The binder covers a mostly helical surface of an FF domain-containing protein from Pentapetalae plants, where small alanine and serine side chains and a leucine lie among charged residues. All structures and binding effects described here are computed, and none has been tested by experiment.

Target sequence: MTDSRIHCGLLPLKKAAEEKAQARRDAASASFKSMLKEQGDITFNSRWSKVKESLRDDLRYKSMKHEDREFLFNEYISELKAAEHAAERETRAKRDEQEKLW

Starting binder, an 82-residue minibinder: SSYVTDRDVRMIIRFLRWLEREVDERLRRRIRYYIRELRRVHRSKDLRRFRRILYMVSRALIAAGMPPFAAAVIDLLDEYLD

Here is the predicted structure of the unmutated complex.
Amino acid sequence: MTDSRIHCGLLPLKKAAEEKAQARRDAASASFKSMLKEQGDITFNSRWSKVKESLRDDLRYKSMKHEDREFLFNEYISELKAAEHAAERETRAKRDEQEKLW
Amino acid sequence: SSYVTDRDVRMIIRFLRWLEREVDERLRRRIRYYIRELRRVHRSKDLRRFRRILYMVSRALIAAGMPPFAAAVIDLLDEYLD
């Protein structure tokens, strides 16, 4: 009984409220990642402890829950690592293709 | 804060310029108005006008369904009410 957080008759209303809350959190998360992209100097080697000092004066930083900030930063770092690996594969493929022609 | 700081005016303007790119044209026009007013406050250091603009921005954000941003603007406004 106590594990059910929702009465059956109230489930549709509570779900709608939760969906609106999630959409608001998603907007804050999207803004935080946009802020990170704007920095221009963040690399996959960047440390959160250093980067956050330059971000404290941004409302997109301030609008994000403290507990979520480093998590989203680490997701962004993972994206940068993936992009680096993709770029390395493309460069190697182009060099290999040129070598075959000659 | 007993005076308008350059840091805070620039922080709000930076945020509004980002938001301007993410919203529909009706809200975008309101944001452009707030940016112009903030630039005037940046020059004049008019504390009362700065507080009023922060309040209006927070209300616009609530009406647009963006409570986390509105809360951050309200927190900033509170620093100027003390």

Binder helix 1 runs past the target's Asp57–Asp58 loop, Leu59, Arg60 and Lys62, and reaches Ser31, Ser34 and Glu38. Binder helix 4 faces target Arg24, Ala28, Ser31, Lys62 and Ser63. Mutations are always in the binder, and each mutant is compared with the parent sequence, the best design up to that point.

## Mutant 1

With Phe15Leu + Trp18Phe + Pro67Arg, the modelled interface deteriorates sharply. In the parent sequence, Phe15 rests on target Leu59 and Arg60, Trp18 on target Ser31, Ser34 and Arg60, and Pro67 on target Arg24. The mutant has no reliable placement. Smaller side chains on helix 1 or a positive charge beside Arg24 could be responsible, but their effects cannot be separated.

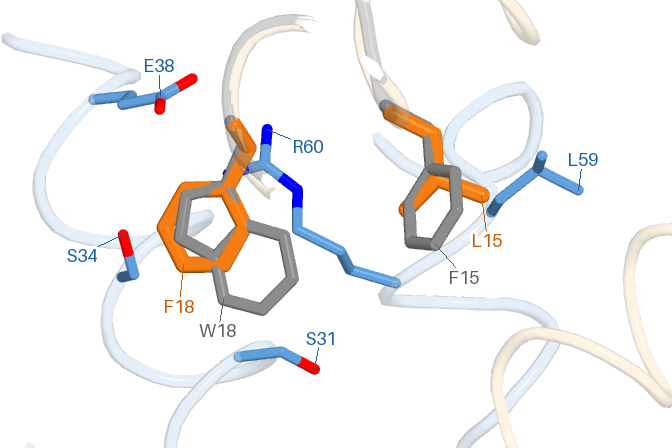
Trp18Phe and Phe15Leu overlaid on the parent pose near target Ser31, Ser34, Leu59 and Arg60, with old side chains gray, new ones orange and target residues blue. Each close-up shows one of several predicted models, with close polar atoms joined by dashes; the text counts only contacts that most of the models share.

## Mutant 2

Pro68Asn is expected to be a stronger binder and becomes the parent sequence. The proline in helix 4 lies against target Arg24 and Ala28, whereas asparagine only grazes target Ala28 and Ser63. These sparser contacts do not explain the gain.

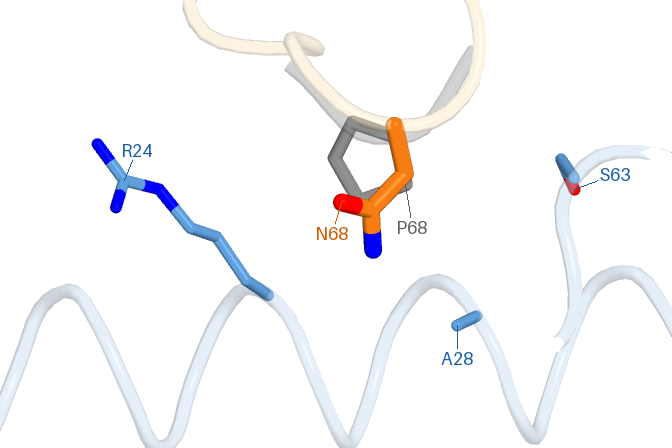
Pro68Asn beside target Arg24, Ala28 and Ser63.

## Mutant 3

Computed binding goes down steeply with Arg7Leu. Arg7, on helix 1, lies against target Asp57 and forms a salt bridge with it. Leucine cannot pair with a carboxylate, which probably explains why the model no longer settles on a binding mode.

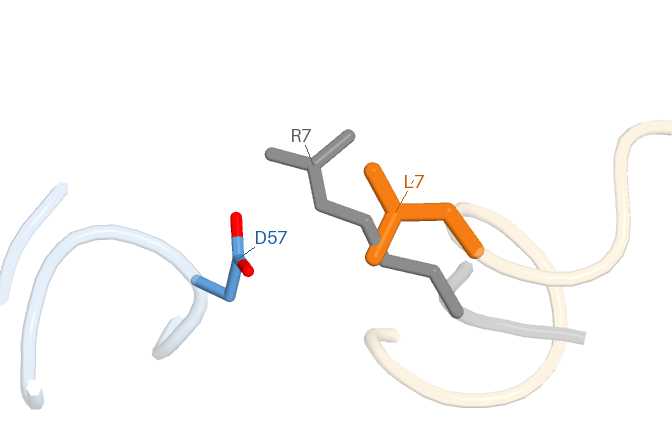
Arg7Leu beside target Asp57.

## Mutant 4

Asp78Lys is expected to be a much weaker binder. Asp78, on helix 4, has no persistent contact with the target, yet the mutant's position becomes uncertain. Direct contacts offer no explanation, though reversing a charge might affect the binder's fold or its overall electrostatics.

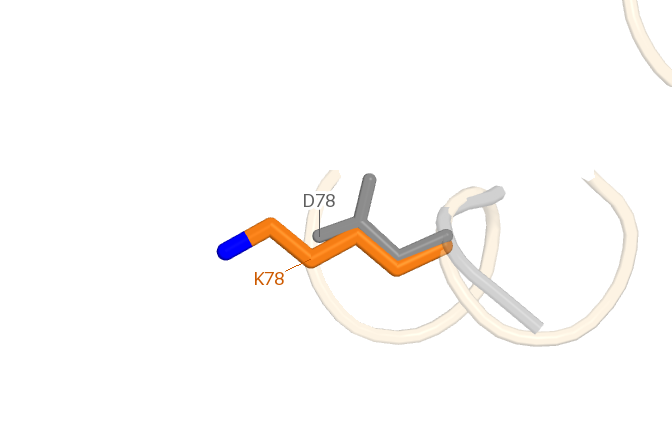
Asp78Lys overlaid on the parent pose, with no target residue near enough to draw.

## Mutant 5

The modelled interface deteriorates with Pro67Leu. Pro67 sits against target Arg24, which leucine only brushes despite its larger size. The cause may lie less in that contact than in backbone geometry, since proline often suits the beginning of a helix.

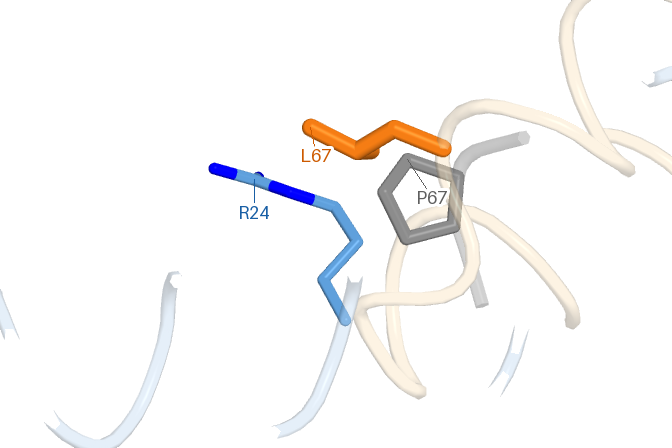
Pro67Leu beside target Arg24.

## Mutant 6

Phe69Asn raises computed binding and is carried forward. The helix 4 phenyl ring lies against target Ser31, Arg60 and Ser63, while the amide replacing it hydrogen bonds to both serines. Their hydroxyls appear to prefer a polar partner. Binder Met11 also gains contact with target Asp58, and binder Asn68 settles against target Ala28.

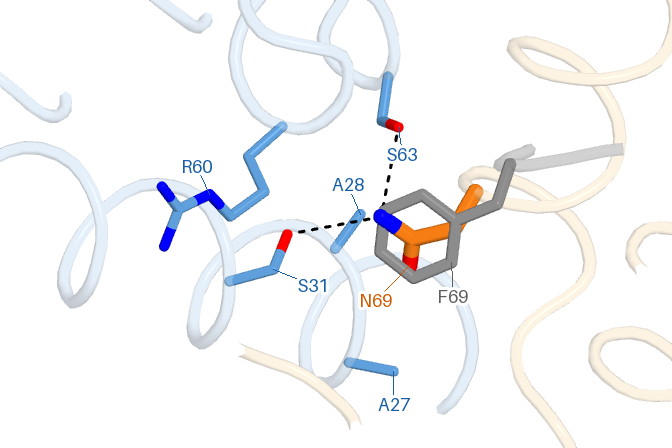
Phe69Asn among target Ala28, Ser31, Arg60 and Ser63.

## Mutant 7

For Trp18Gln, computed binding goes down by a large margin. The helix 1 indole covers target Ser31, Ser34 and Arg60 and hydrogen bonds to Ser34. Glutamine can also form hydrogen bonds, yet no dependable complex emerges, suggesting that the broad, rigid ring matters.

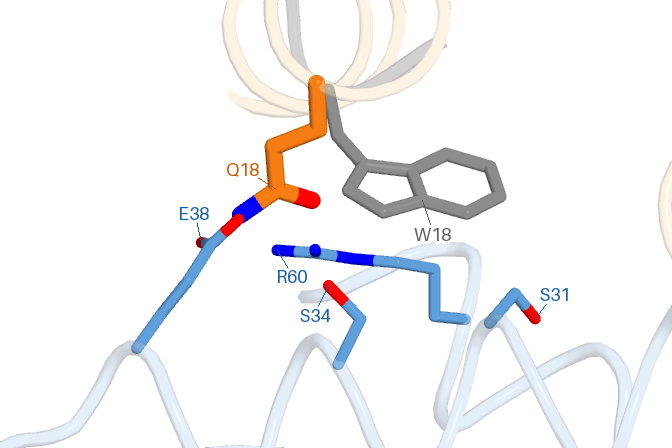
Trp18Gln overlaid on the parent pose near target Ser31, Ser34, Glu38 and Arg60.

## Mutant 8

Arg7Lys leaves the modelled interface about as good as before, and the parent sequence is retained. Lysine keeps both the packing and the salt bridge with target Asp57. Set beside the leucine result, this points to positive charge as the important feature.

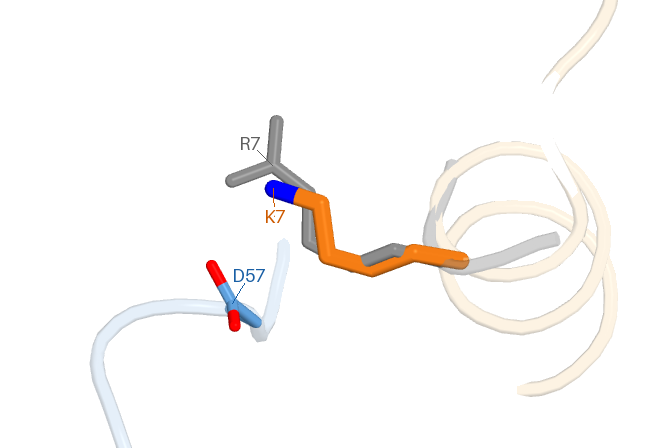
Arg7Lys beside target Asp57.

## Mutant 9

With Ala72Tyr, the design is expected to be a far weaker binder. The alanine methyl group on helix 4 fits against target Lys62 and Ser63. Tyrosine probably needs more room than this close approach allows, and the model cannot place the mutant with any certainty.

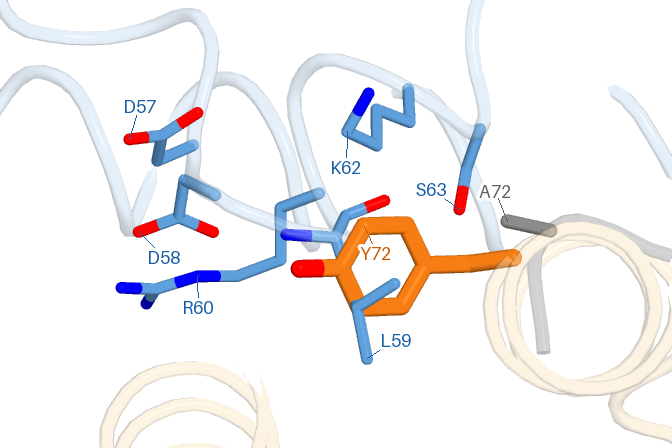
Ala72Tyr overlaid on the parent pose near target Leu59, Arg60, Lys62 and Ser63.

## Mutant 10

Arg7Ala makes the modelled interface deteriorate severely. Alanine offers neither the reach nor the charge to pair with target Asp57, and the docking becomes ill-defined. Small and large nonpolar replacements thus fare alike, as expected if the salt bridge anchors this part of helix 1.

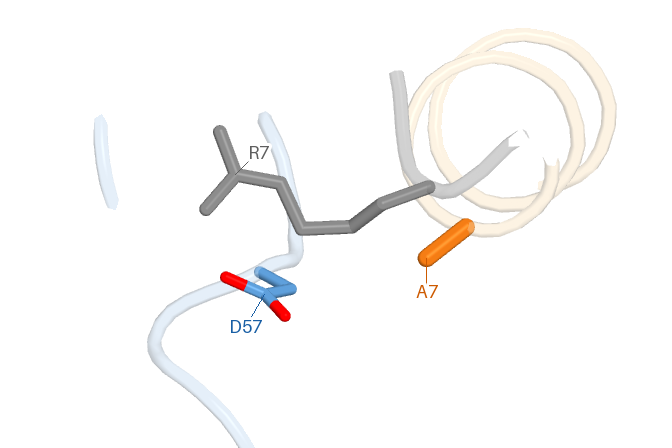
Arg7Ala overlaid on the parent pose beside target Asp57.

## Mutant 11

Ile12Leu + Asn68Phe improves the modelled interface, and both mutations enter the parent sequence. Phe68 spreads across target Arg24, Arg25 and Ala28, where asparagine meets only Ala28. On helix 1, Leu12 touches target Leu59 more lightly than isoleucine does, and binder Arg21 comes close to the like-charged target Arg60. Aromatic packing on the arginines is a plausible benefit, but neither mutation is tested alone.

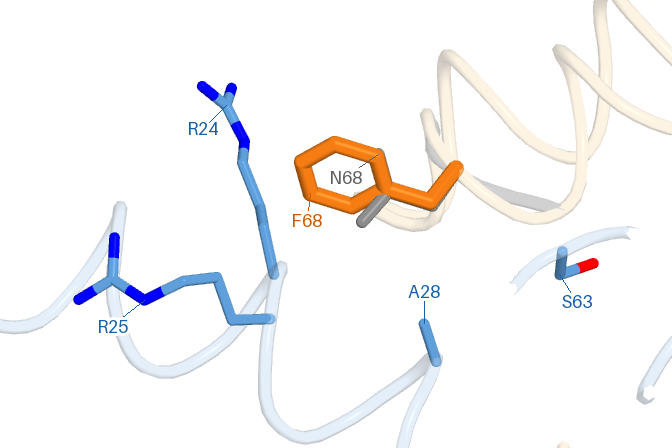
Asn68Phe beside target Arg24, Arg25, Ala28 and Ser63.

## Mutant 12

Computed binding drops heavily with Met11Ala + Phe68Pro + Asn69Phe. Met11 on helix 1 spans target Asp57, Asp58, Leu59 and Lys62, whereas alanine just reaches Asp57 and Leu59. Pro68 gives up the phenyl ring's contacts and only skims target Ser63. Phe69 lies on target Ala28, Ser31 and Ser63 without the hydrogen bonds. Binder Arg21 is no longer close to target Arg60, but any relief is apparently outweighed by the combined losses.

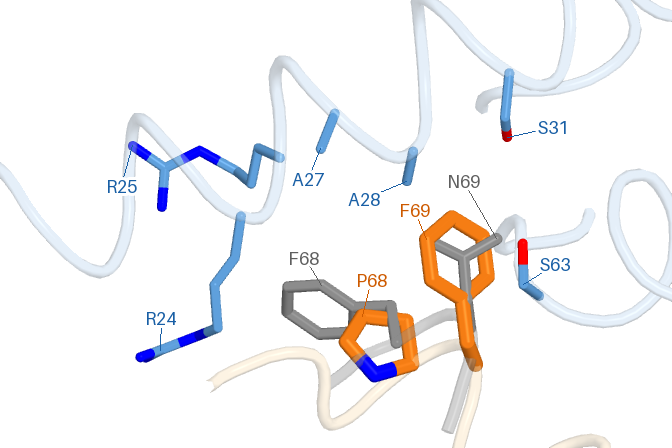
Asn69Phe and Phe68Pro near target Arg24, Arg25, Ala28, Ser31 and Ser63.

## Mutant 13

Pro67Gly + Phe68Asn + Asp82Gln is expected to be a stronger binder and replaces the parent sequence. Gly67 makes only slight contact with target Arg24, and Asn68 rests on Arg24 without the ring's reach to target Arg25 and Ala28. Terminal residue 82 has no lasting target contact before or after. The contacts do not account for the improvement, although it shows that an aromatic residue at 68 is dispensable here.

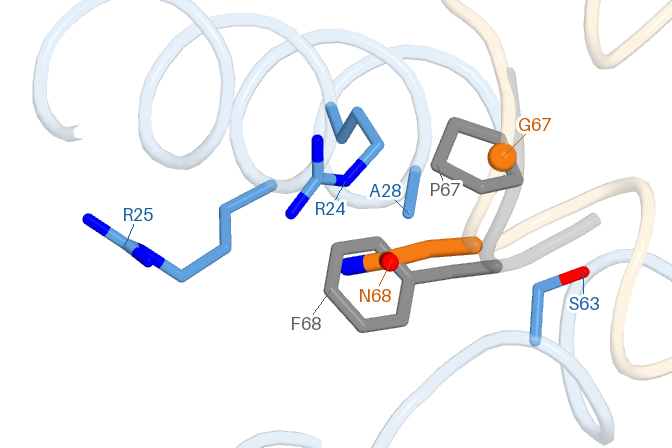
Phe68Asn and Pro67Gly near target Arg24, Arg25, Ala28 and Ser63.

## Mutant 14

Asn69Leu sends computed binding far down. Asn69 touches target Ala28 and hydrogen bonds to target Ser31 and Ser63. Leucine, similar in size, still lies against the serines but cannot bond to them. As phenylalanine is also inferior here, the amide's polarity probably matters more than small size alone.

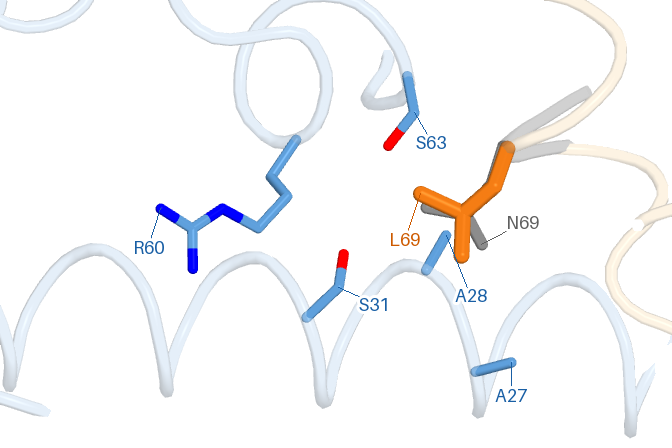
Asn69Leu among target Ala28, Ser31, Arg60 and Ser63.

## Mutant 15

The modelled interface deteriorates greatly with Arg7Phe + Met11Thr + Asn69Gln. No trustworthy arrangement is found. Phenylalanine cannot form the salt bridge to target Asp57, threonine lacks methionine's reach over the target loop, and glutamine holds its amide farther out than asparagine. Losing the charge might suffice, so glutamine at 69 cannot be judged separately.

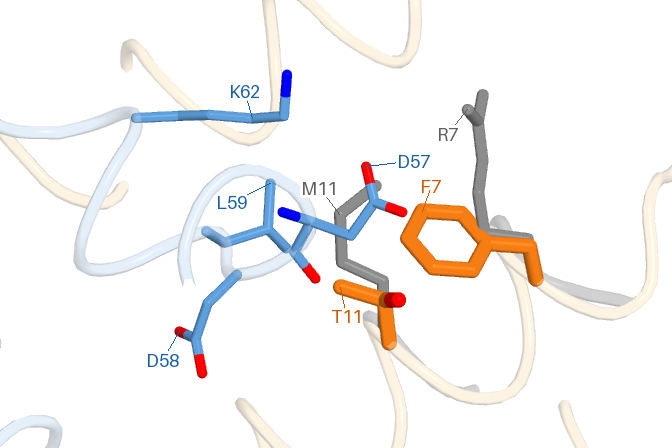
Met11Thr and Arg7Phe overlaid on the parent pose near target Asp57, Asp58, Leu59 and Lys62.

## Mutant 16

Met11Glu + Asn69Phe is expected to be a much weaker binder. Its orientation on the target is unresolved. Glutamate would bring negative charge next to target Asp57 and Asp58, while phenylalanine removes the amide that bonds to target Ser31 and Ser63. Either could contribute.

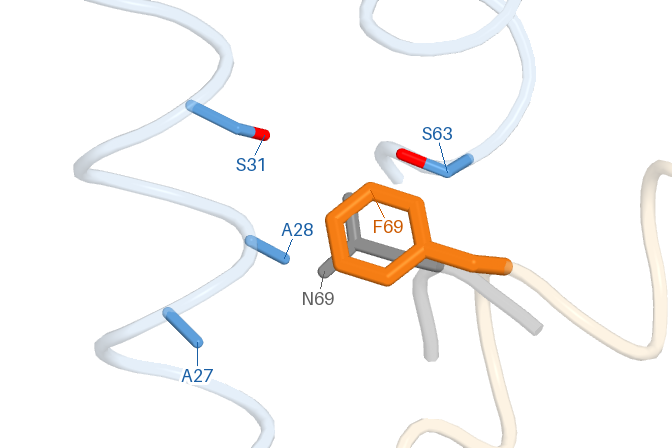
Asn69Phe near target Ala27, Ala28, Ser31 and Ser63.

## What the predictions favor

The best design overall is mutant 13, which differs from the start by Ile12Leu + Pro67Gly + Pro68Asn + Phe69Asn + Asp82Gln. Its interface is modelled with confidence, and its computed binding is far above that of the starting binder.

Final binder: SSYVTDRDVRMLIRFLRWLEREVDERLRRRIRYYIRELRRVHRSKDLRRFRRILYMVSRALIAAGMGNNAAAVIDLLDEYLQ

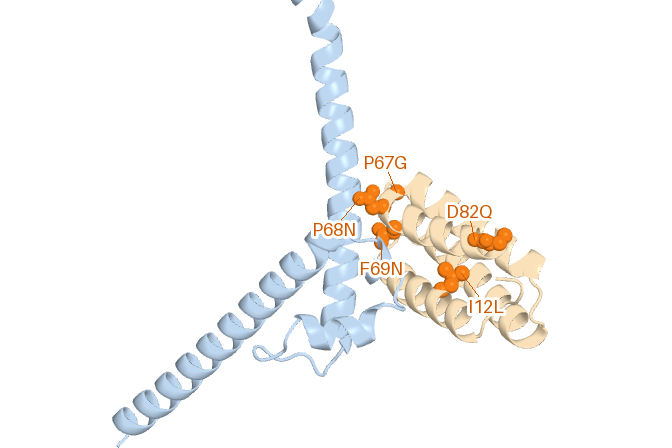
The final complex, with the target pale blue, the binder pale orange and side chains that differ from the start as orange spheres.

On binder helix 1, the predictions favor arginine or lysine at 7 to pair with target Asp57, and tryptophan at 18 to cover target Ser31, Ser34 and Arg60. Met11 over the target's Asp57–Lys62 stretch and Phe15 on target Leu59 and Arg60 appear worth keeping, though they are changed only in combinations. Binder Arg21 adds a salt bridge to target Glu38 that no mutation probes.

On helix 4, they favor asparagine at 69 to hydrogen bond with target Ser31 and Ser63, and a small residue such as alanine at 72 against target Lys62 and Ser63. The edge near target Arg24 is more permissive, with asparagine or phenylalanine at 68 and proline or glycine at 67 all occurring in improved designs.

The predictions argue against nonpolar residues at 7 or 69, glutamine at 18, a bulky ring at 72 and leucine at 67. They also disfavor lysine in place of Asp78, even though that position lies outside the contact surface.